The target is a type II toxin-antitoxin system HicA family toxin from an unclassified Mesorhizobium.

Target sequence: MKAAHRQTLDKIFANPVSASIKWRDVETLLVALGARVSEGRGSRVRFTLNGITLRVHRPHPSPDTKAYVVREIRTFLIDSGVEL

Starting antibody Fv, with heavy chain (HC) and light chain (LC) each numbered sequentially: VH: EVQLVESGGGLVQPGGSLRLSCAASGFTLSTIFMHWVRQAPGKGLEWVASILPKYDFTSYADSVKGRFTISADTSKNTAYLQMNSLRAEDTAVYYCARIARRRGGRRRGNKGLDYWGQGTLVTVSS VL: DIQMTQSPSSLSASVGDRVTITCRASQSIGNSLAWYQQKPGKAPKLLIYSASTLQSGVPSRFSGSRSGTDFTLTISSLQPEDFATYYCQQTKRITPMTFGQGTKVEIK

Predicted starting complex, target first:
């Protein structure tokens, strides 16, 4: 795992929940972990990994990932069974 | 050889406290989820709490939130369950267990609970 | 949360009988289901994971299958050592975990 991806992963699990994680870094991490990306209506995007699905909206205009989305990403990573 | 050994059970009055321990050996308690699952006498299995020690990520069943705290000390390779404000309905055998993970390029997700401790009995009685 | 409804709650059978236990998930879980055997006074033992894959050391008389959200554990020829309580567990979500209510298998 690249150092940049490990840094993003550590930020995702940091307490308190970070409000400053760039969405691009999250998306890059999820793709690097093997998630399939599917586009939906508007800003909607879906990630599928090991039979687990994450459905979220890409943030805009801010590049930052909202805290509730960070919590959803945590659940997705945990349930997918990827090595952390 | 993977082993999980629970300890700390006993008899306690309602409103009392106990701390359970789960000593792990044969693997490092860090990146693997550890779970507490309980079983009341003659009843089924009920999940209580989980921890991922690396990130101190915790989750609790609604029935124990605010009363129980799961923790881990990775230097001792041990998970803990602090149980406060105990009630009669908390009477159970408490098991610790780990979830099995698969290795490989494709990441095949979670298996089941492949290793369990022997259990420790908690009796809450006035 | 994903609810697991297990049936029957108990059954009696003779040595050599074919025994079938079912679990139904309240929502789709794919093949993310495990089966456990628990003998009196002992911790549960993992029998089957991913709906149909036998855990190492489990006799081949045990098998698992899925049809949609319905899951079946089958013991093809019941042995005296199979007297136990059996539980299913969905493995799609590991927090929270949810188990079926259990099926007690008694030897006639």
């Amino acid at each position: 795992m690249k150092a940049a991806h490990r840094q993003t992963l550590d930020k995702i699990f940091a307490n308190p929940v970070s409000a400053s994680i760039k969405w691009r870094d999250v998306e890059t991490l999820l793709v690097a972990l093997g998630a399939r990306v599917s586009e939906g209506r508007g800003s909607r995007v879906r990630f599928t990994l090991n039979g687990i699905t994450l459905r979220v909206h890409r943030p805009h205009p801010s590049p930052d990932t909202k805290a509730y989305v960070v919590r959803e990403i945590r659940t997705f990573l945990i349930d997918s069974g990827v090595e952390l | 050889e993977v082993q999980l050994v629970e300890s700390g059970g006993g008899l306690v009055q309602p409103g009392g406290s106990l701390r359970l321990s789960c000593a792990a050996s044969g693997f490092t308690l860090s990146t693997i989820f550890m779970h507490w699952v309980r079983q009341a006498p003659g009843k089924g299995l009920e999940w209580v709490a989980s921890i991922l020690p690396k990130y101190d990520f915790t989750s609790y069943a609604d029935s124990v939130k605010g009363r129980f705290t799961i923790s881990a000390d990775t230097s001792k390779n041990t998970a803990y369950l602090q149980m406060n404000s105990l009630r009669a309905e908390d009477t159970a055998v408490y098991y610790c267990a780990r979830i099995a993970r698969r290795r490989g390029g494709r990441r095949r997700g979670n298996k089941g609970l492949d290793y369990w401790g022997q259990g420790t009995l908690v009796t809450v009685s006035s | 949360d994903i609810q697991m409804t297990q049936s029957p709650s108990s059954l009696s059978a003779s040595v050599g009988d074919r025994v079938t236990i079912t679990c139904r998930a309240s929502q789709s879980i794919g093949n993310s289901l495990a089966w456990y055997q628990q003998k009196p006074g002992k911790a549960p033992k993992l029998l089957i994971y991913s709906a149909s894959t036998l855990q190492s050391g489990v006799p081949s008389r045990f098998s698992g299958s899925r049809s949609g959200t319905d899951f079946t554990l089958t013991i093809s020829s019941l042995q005296p050592e199979d007297f136990a309580t059996y539980y299913c567990q969905q493995t799609k979500r590991i927090t929270p975990m949810t188990f079926g209510q259990g099926t007690k298998v008694e030897i006639k």

All structures and changes in binding described here come from computation, not measurement.

## HC position 58

The first mutant changes HC threonine 58 to lysine, at a CDR-H2 position with no steady target contact. It performs about as well as the starting design in silico and is not kept. Lysine makes no steady contact either, which probably explains the tie, although HC Thr31 now packs against target Leu84.

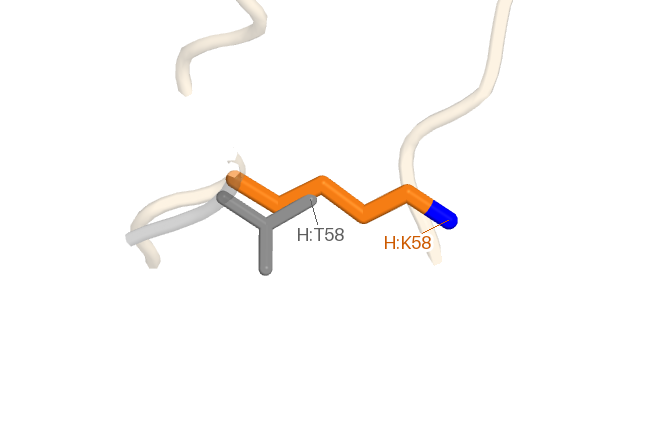
HC threonine 58 to lysine, with the old side chain gray and the new one orange; target residues, blue in other close-ups, are too distant to appear. The close-ups each come from a single predicted structure, whose polar contacts are dashed; the text goes by what most predictions agree on, which may be fewer bonds.

## HC positions 31 and 110

HC threonine 31 to methionine (CDR-H1) is paired with HC asparagine 110 to lysine (CDR-H3). Thr31 grazes target Leu84, while Asn110 hydrogen-bonds to the backbone of target Ile78 and Asp79. The mutant underperforms the running best in silico. Met31 packs on Leu84, but Lys110 keeps only the bond to Asp79, and HC Lys54 and Arg101 lose bonds to the backbone of target Leu84 and Val82, respectively. These losses may outweigh the added packing.

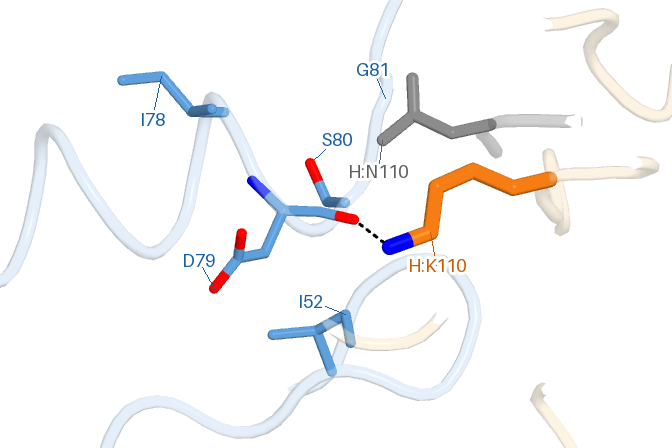
HC asparagine 110 to lysine, beside target Ile78, Asp79 and Ser80.

## LC position 93

The substitution LC arginine 93 to tyrosine replaces a CDR-L3 residue that forms a salt bridge with target Asp79. In silico, this mutant underperforms. Tyrosine packs on target Ile52 and Asp79 but offers no countercharge, and HC Asn110 and LC Ile94 also lose their hydrogen bonds to Asp79. The salt bridge may help hold these neighbors in place.

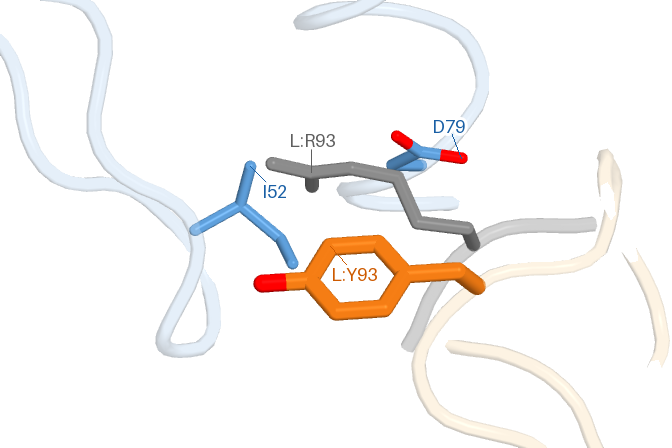
LC arginine 93 to tyrosine, with target Ile52 and Asp79.

## HC position 107 and LC position 93

This mutant combines HC arginine 107 to tyrosine with LC arginine 93 to aspartate. The backbone of Arg107, in CDR-H3, hydrogen-bonds to target Asn50, and Arg93 pairs with target Asp79. The combination underperforms severely in silico, and no reliable bound arrangement emerges. Repulsion between the new aspartate and Asp79 is plausible, but the tyrosine may also contribute.

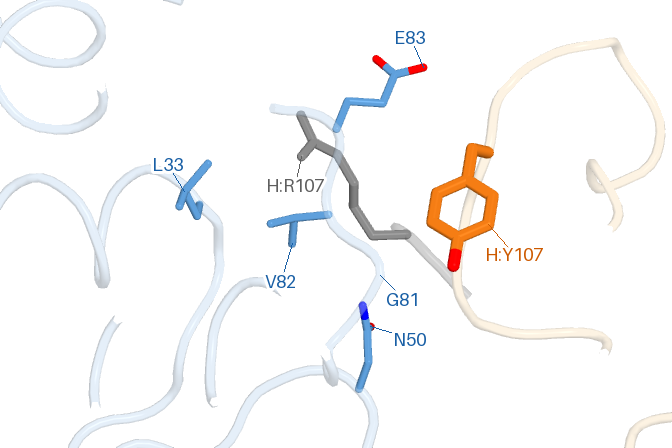
HC arginine 107 to tyrosine, overlaid on the earlier pose near target Asn50, Gly81 and Glu83.

## HC positions 57 and 110

HC phenylalanine 57 to arginine accompanies HC asparagine 110 to aspartate. Phe57, in CDR-H2, rests on target Phe13 and Ile78, and Asn110 bonds to the backbone of target Ile78 and Asp79. The running best far outperforms this mutant in silico. Its binding mode is uncertain, but arginine would bring charge to a hydrophobic patch, and aspartate cannot donate hydrogen bonds as asparagine does. Either could be responsible.

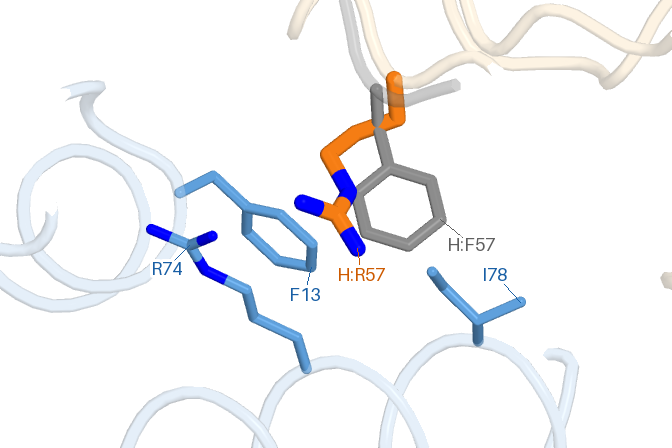
HC phenylalanine 57 to arginine, with target Phe13, Arg74 and Ile78.

## HC positions 33 and 55

The substitutions are HC phenylalanine 33 to aspartate (CDR-H1) and HC tyrosine 55 to phenylalanine (CDR-H2). Phe33 packs on target Ile78, while Tyr55 lies against target Asp10 and Phe13 and hydrogen-bonds to Asp10. Together they underperform by a wide margin in silico, with no dependable model of the complex. Placing a carboxylate against Ile78 and removing the hydroxyl that serves Asp10 are both likely costs.

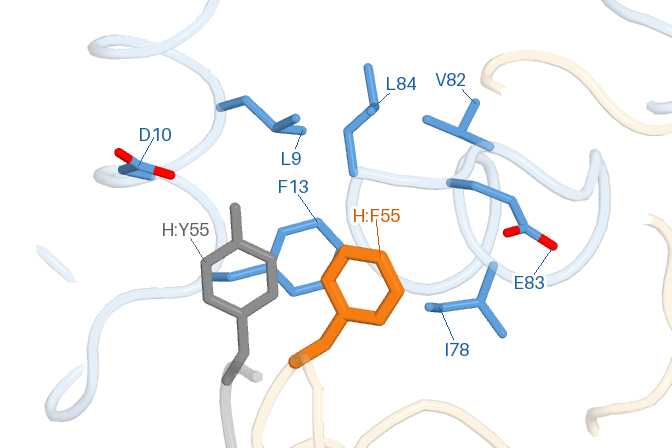
HC tyrosine 55 to phenylalanine, near target Asp10, Phe13 and Leu84.

## LC position 94

LC isoleucine 94 to glutamine alters a CDR-L3 residue that packs on target Ile78 and bonds through its backbone to target Asp79. The mutant matches the running best in silico and is set aside. Glutamine preserves these interactions, presumably because the hydrogen bond needs no particular side chain. New contacts from HC Thr31 to target Glu83 and Leu84 bring no net gain.

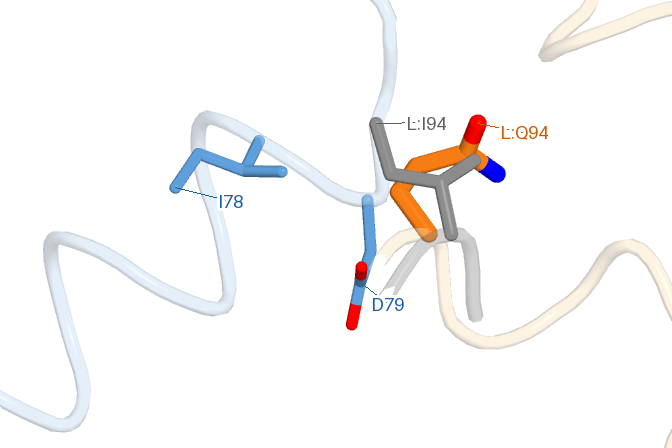
LC isoleucine 94 to glutamine, with target Ile78 and Asp79.

## HC position 57

Here HC phenylalanine 57 to tyrosine adds a hydroxyl to the ring resting on target Phe13 and Ile78. The mutant outperforms the starting design in silico and becomes the running best. Tyr57 retains that packing and also reaches target Arg74. A ring with a polar tip probably suits a hydrophobic patch bordered by a charged residue.

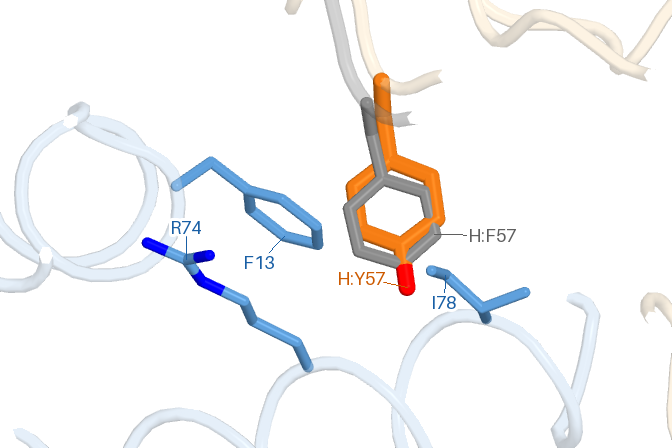
HC phenylalanine 57 to tyrosine, among target Phe13, Arg74 and Ile78.

## LC position 94 revisited

LC isoleucine 94 to leucine reshapes the residue that touches target Ile78 and bonds through its backbone to target Asp79. In silico it outperforms the running best, and it is carried forward alongside HC Tyr57. The contacts are unchanged and do not explain the gain, though leucine's branching may fit Ile78 better.

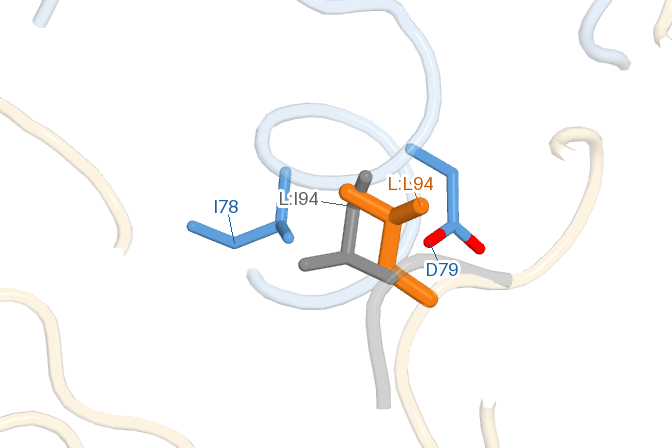
LC isoleucine 94 to leucine, with target Ile78 and Asp79.

## HC positions 101 and 110

This CDR-H3 mutant carries HC arginine 101 to glutamine and HC asparagine 110 to lysine. Arg101 packs on target Gly81, and Asn110 bonds to the backbone of target Ile78 and Asp79. The pair underperforms in silico. Gln101 only brushes target Glu83, and HC Tyr57 loses touch with target Arg74. Lys110 packs on target Asn50, Ile52 and Ser80 but again gives up the Ile78 bond, a possible cost shared with the earlier Lys110 mutant.

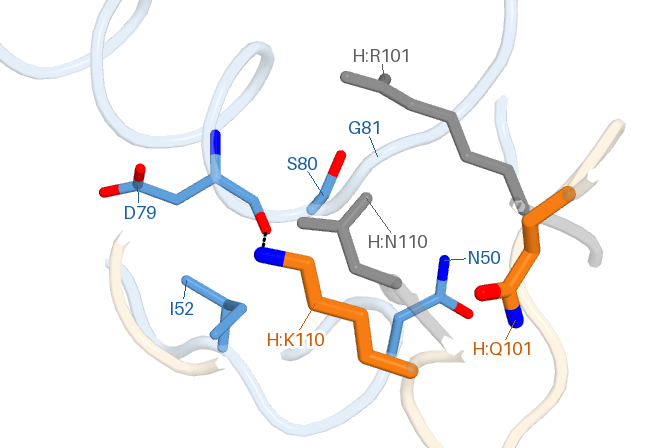
HC asparagine 110 to lysine and arginine 101 to glutamine, with the old binder overlaid on the new pose near target Asn50, Asp79 and Gly81.

## HC position 108

HC arginine 108 to glutamine changes a CDR-H3 residue whose backbone hydrogen-bonds to target Asn50. Performance in silico is essentially unchanged, so arginine stays. Glutamine keeps the backbone bond, suggesting that the charge matters little here.

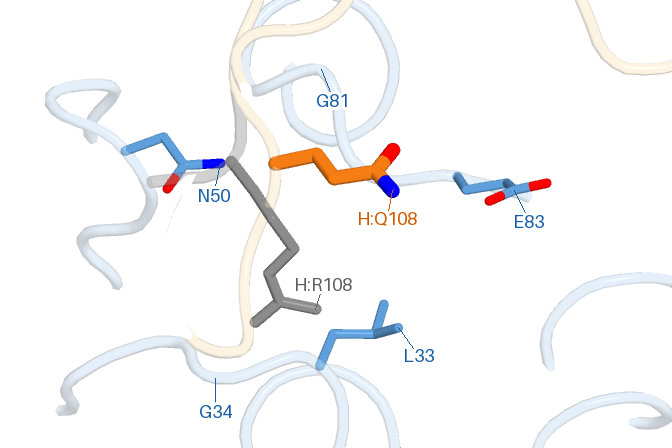
HC arginine 108 to glutamine, near target Asn50, Gly81 and Glu83.

## HC positions 52 and 55

In CDR-H2, HC leucine 52 to valine joins HC tyrosine 55 to arginine. Leu52 lightly touches target Ile78 and Leu84. In the running best, Tyr55 hydrogen-bonds to target Arg6 and Asp10 and packs on Asp10 and Phe13. This mutant greatly underperforms in silico.

Val52 remains peripheral. Arg55 forms a salt bridge with Asp10, packs on target Leu9, Phe13 and Leu84, and bonds to the Leu84 backbone, while HC Lys54 loses its own bond there. A cation may be a poor replacement for an aromatic ring so close to Arg6, although valine's share is unknown.

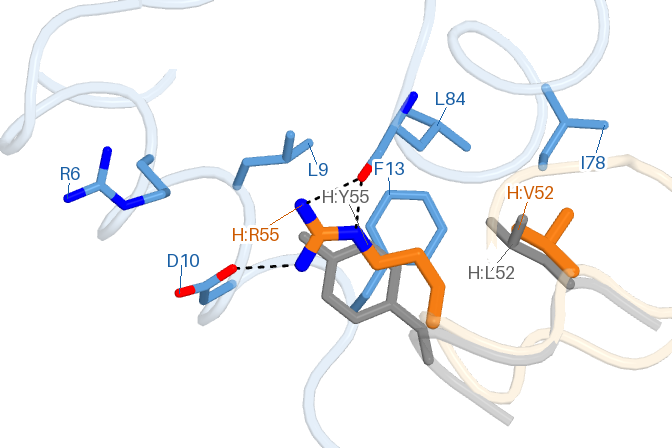
HC tyrosine 55 to arginine and leucine 52 to valine, with target Arg6, Asp10, Phe13 and Leu84.

## HC position 108 revisited

HC arginine 108 to serine shortens the residue whose backbone bonds to target Asn50. The mutant is on a par with the running best in silico and is not retained. Serine makes only glancing contact with Asn50, so even the backbone bond appears dispensable.

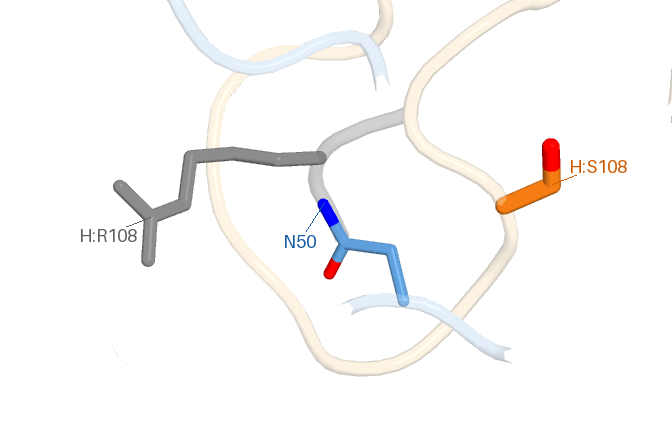
HC arginine 108 to serine beside target Asn50, with the old binder overlaid on the new pose.

## HC position 102 and LC position 95

HC arginine 102 to isoleucine (CDR-H3) is combined with LC threonine 95 to histidine (CDR-L3). Neither original residue contacts the target steadily. The mutant outperforms the running best in silico, and both substitutions are kept. Ile102 still makes no steady contact, His95 grazes target Ile78, and HC Leu52 now packs on target Leu84. An indirect effect on loop shape is possible, but neither substitution can be credited alone.

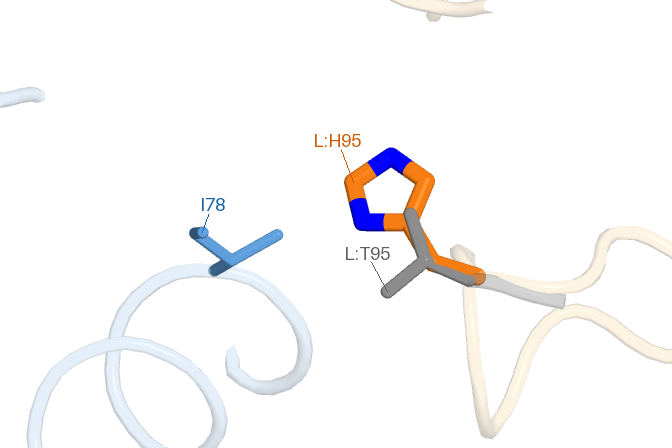
LC threonine 95 to histidine, beside target Ile78.

## HC position 109

HC glycine 109 to asparagine adds a side chain where CDR-H3 skims target Asn50, Ser80 and Gly81. In silico, the mutant underperforms by a large margin. Asn109 still brushes Asn50 and Ser80, so the contacts explain little. The loop may need glycine's small size or backbone flexibility.

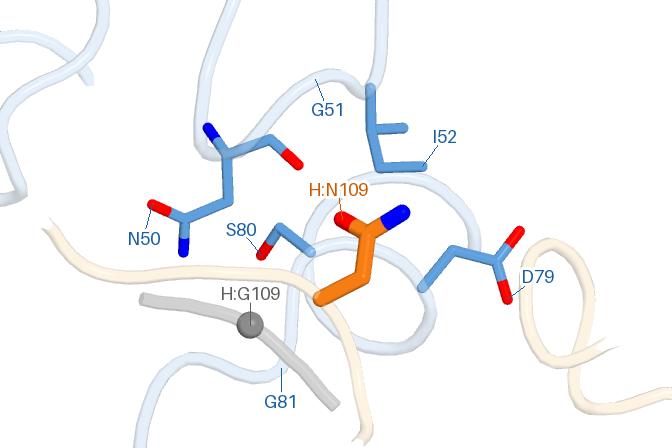
HC glycine 109 to asparagine, near target Asn50, Ser80 and Gly81.

## The resulting design

The best design carries HC Tyr57, HC Ile102, LC Leu94 and LC His95. It far outperforms the starting design in silico, and its interface is modelled with confidence.

Final sequence: VH: EVQLVESGGGLVQPGGSLRLSCAASGFTLSTIFMHWVRQAPGKGLEWVASILPKYDYTSYADSVKGRFTISADTSKNTAYLQMNSLRAEDTAVYYCARIARIRGGRRRGNKGLDYWGQGTLVTVSS VL: DIQMTQSPSSLSASVGDRVTITCRASQSIGNSLAWYQQKPGKAPKLLIYSASTLQSGVPSRFSGSRSGTDFTLTISSLQPEDFATYYCQQTKRLHPMTFGQGTKVEIK

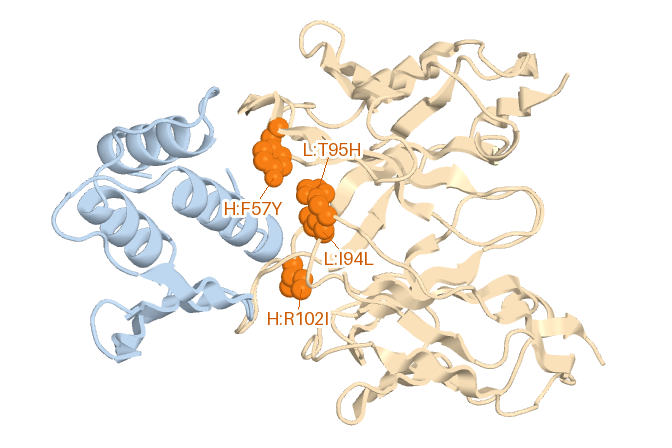
The final complex, with the target pale blue, the binder pale orange and the substituted side chains as orange spheres.

## What the predictions favor

The predictions favor hydrophobic cover for the helical patch at target Phe13 and Ile78, supplied by HC Phe33, HC Tyr57 and LC Leu94. Tyrosine suits its polar rim, with HC Tyr55 bonding to target Asp10 and Tyr57 reaching target Arg74. HC Thr31 and Leu52 add packing on target Leu84.

The target backbone at Ile78, Asp79, Gly81 and Leu84 takes hydrogen bonds from HC Asn110, Arg101 and Lys54, which favors keeping donors there and the compact HC Gly109 next to Asn110. Arginine is preferred to the replacements tried at LC 93, although its salt bridge to target Asp79 is not evident in the final model. HC 58 and 108 tolerate the changes tried.

The substitutions to avoid are asparagine at HC 109 and tyrosine at LC 93. On evidence from paired substitutions only, the predictions also disfavor charged replacements for the aromatic residues at HC 33, 55 and 57, lysine at HC 110, and acidic residues facing target Asp79.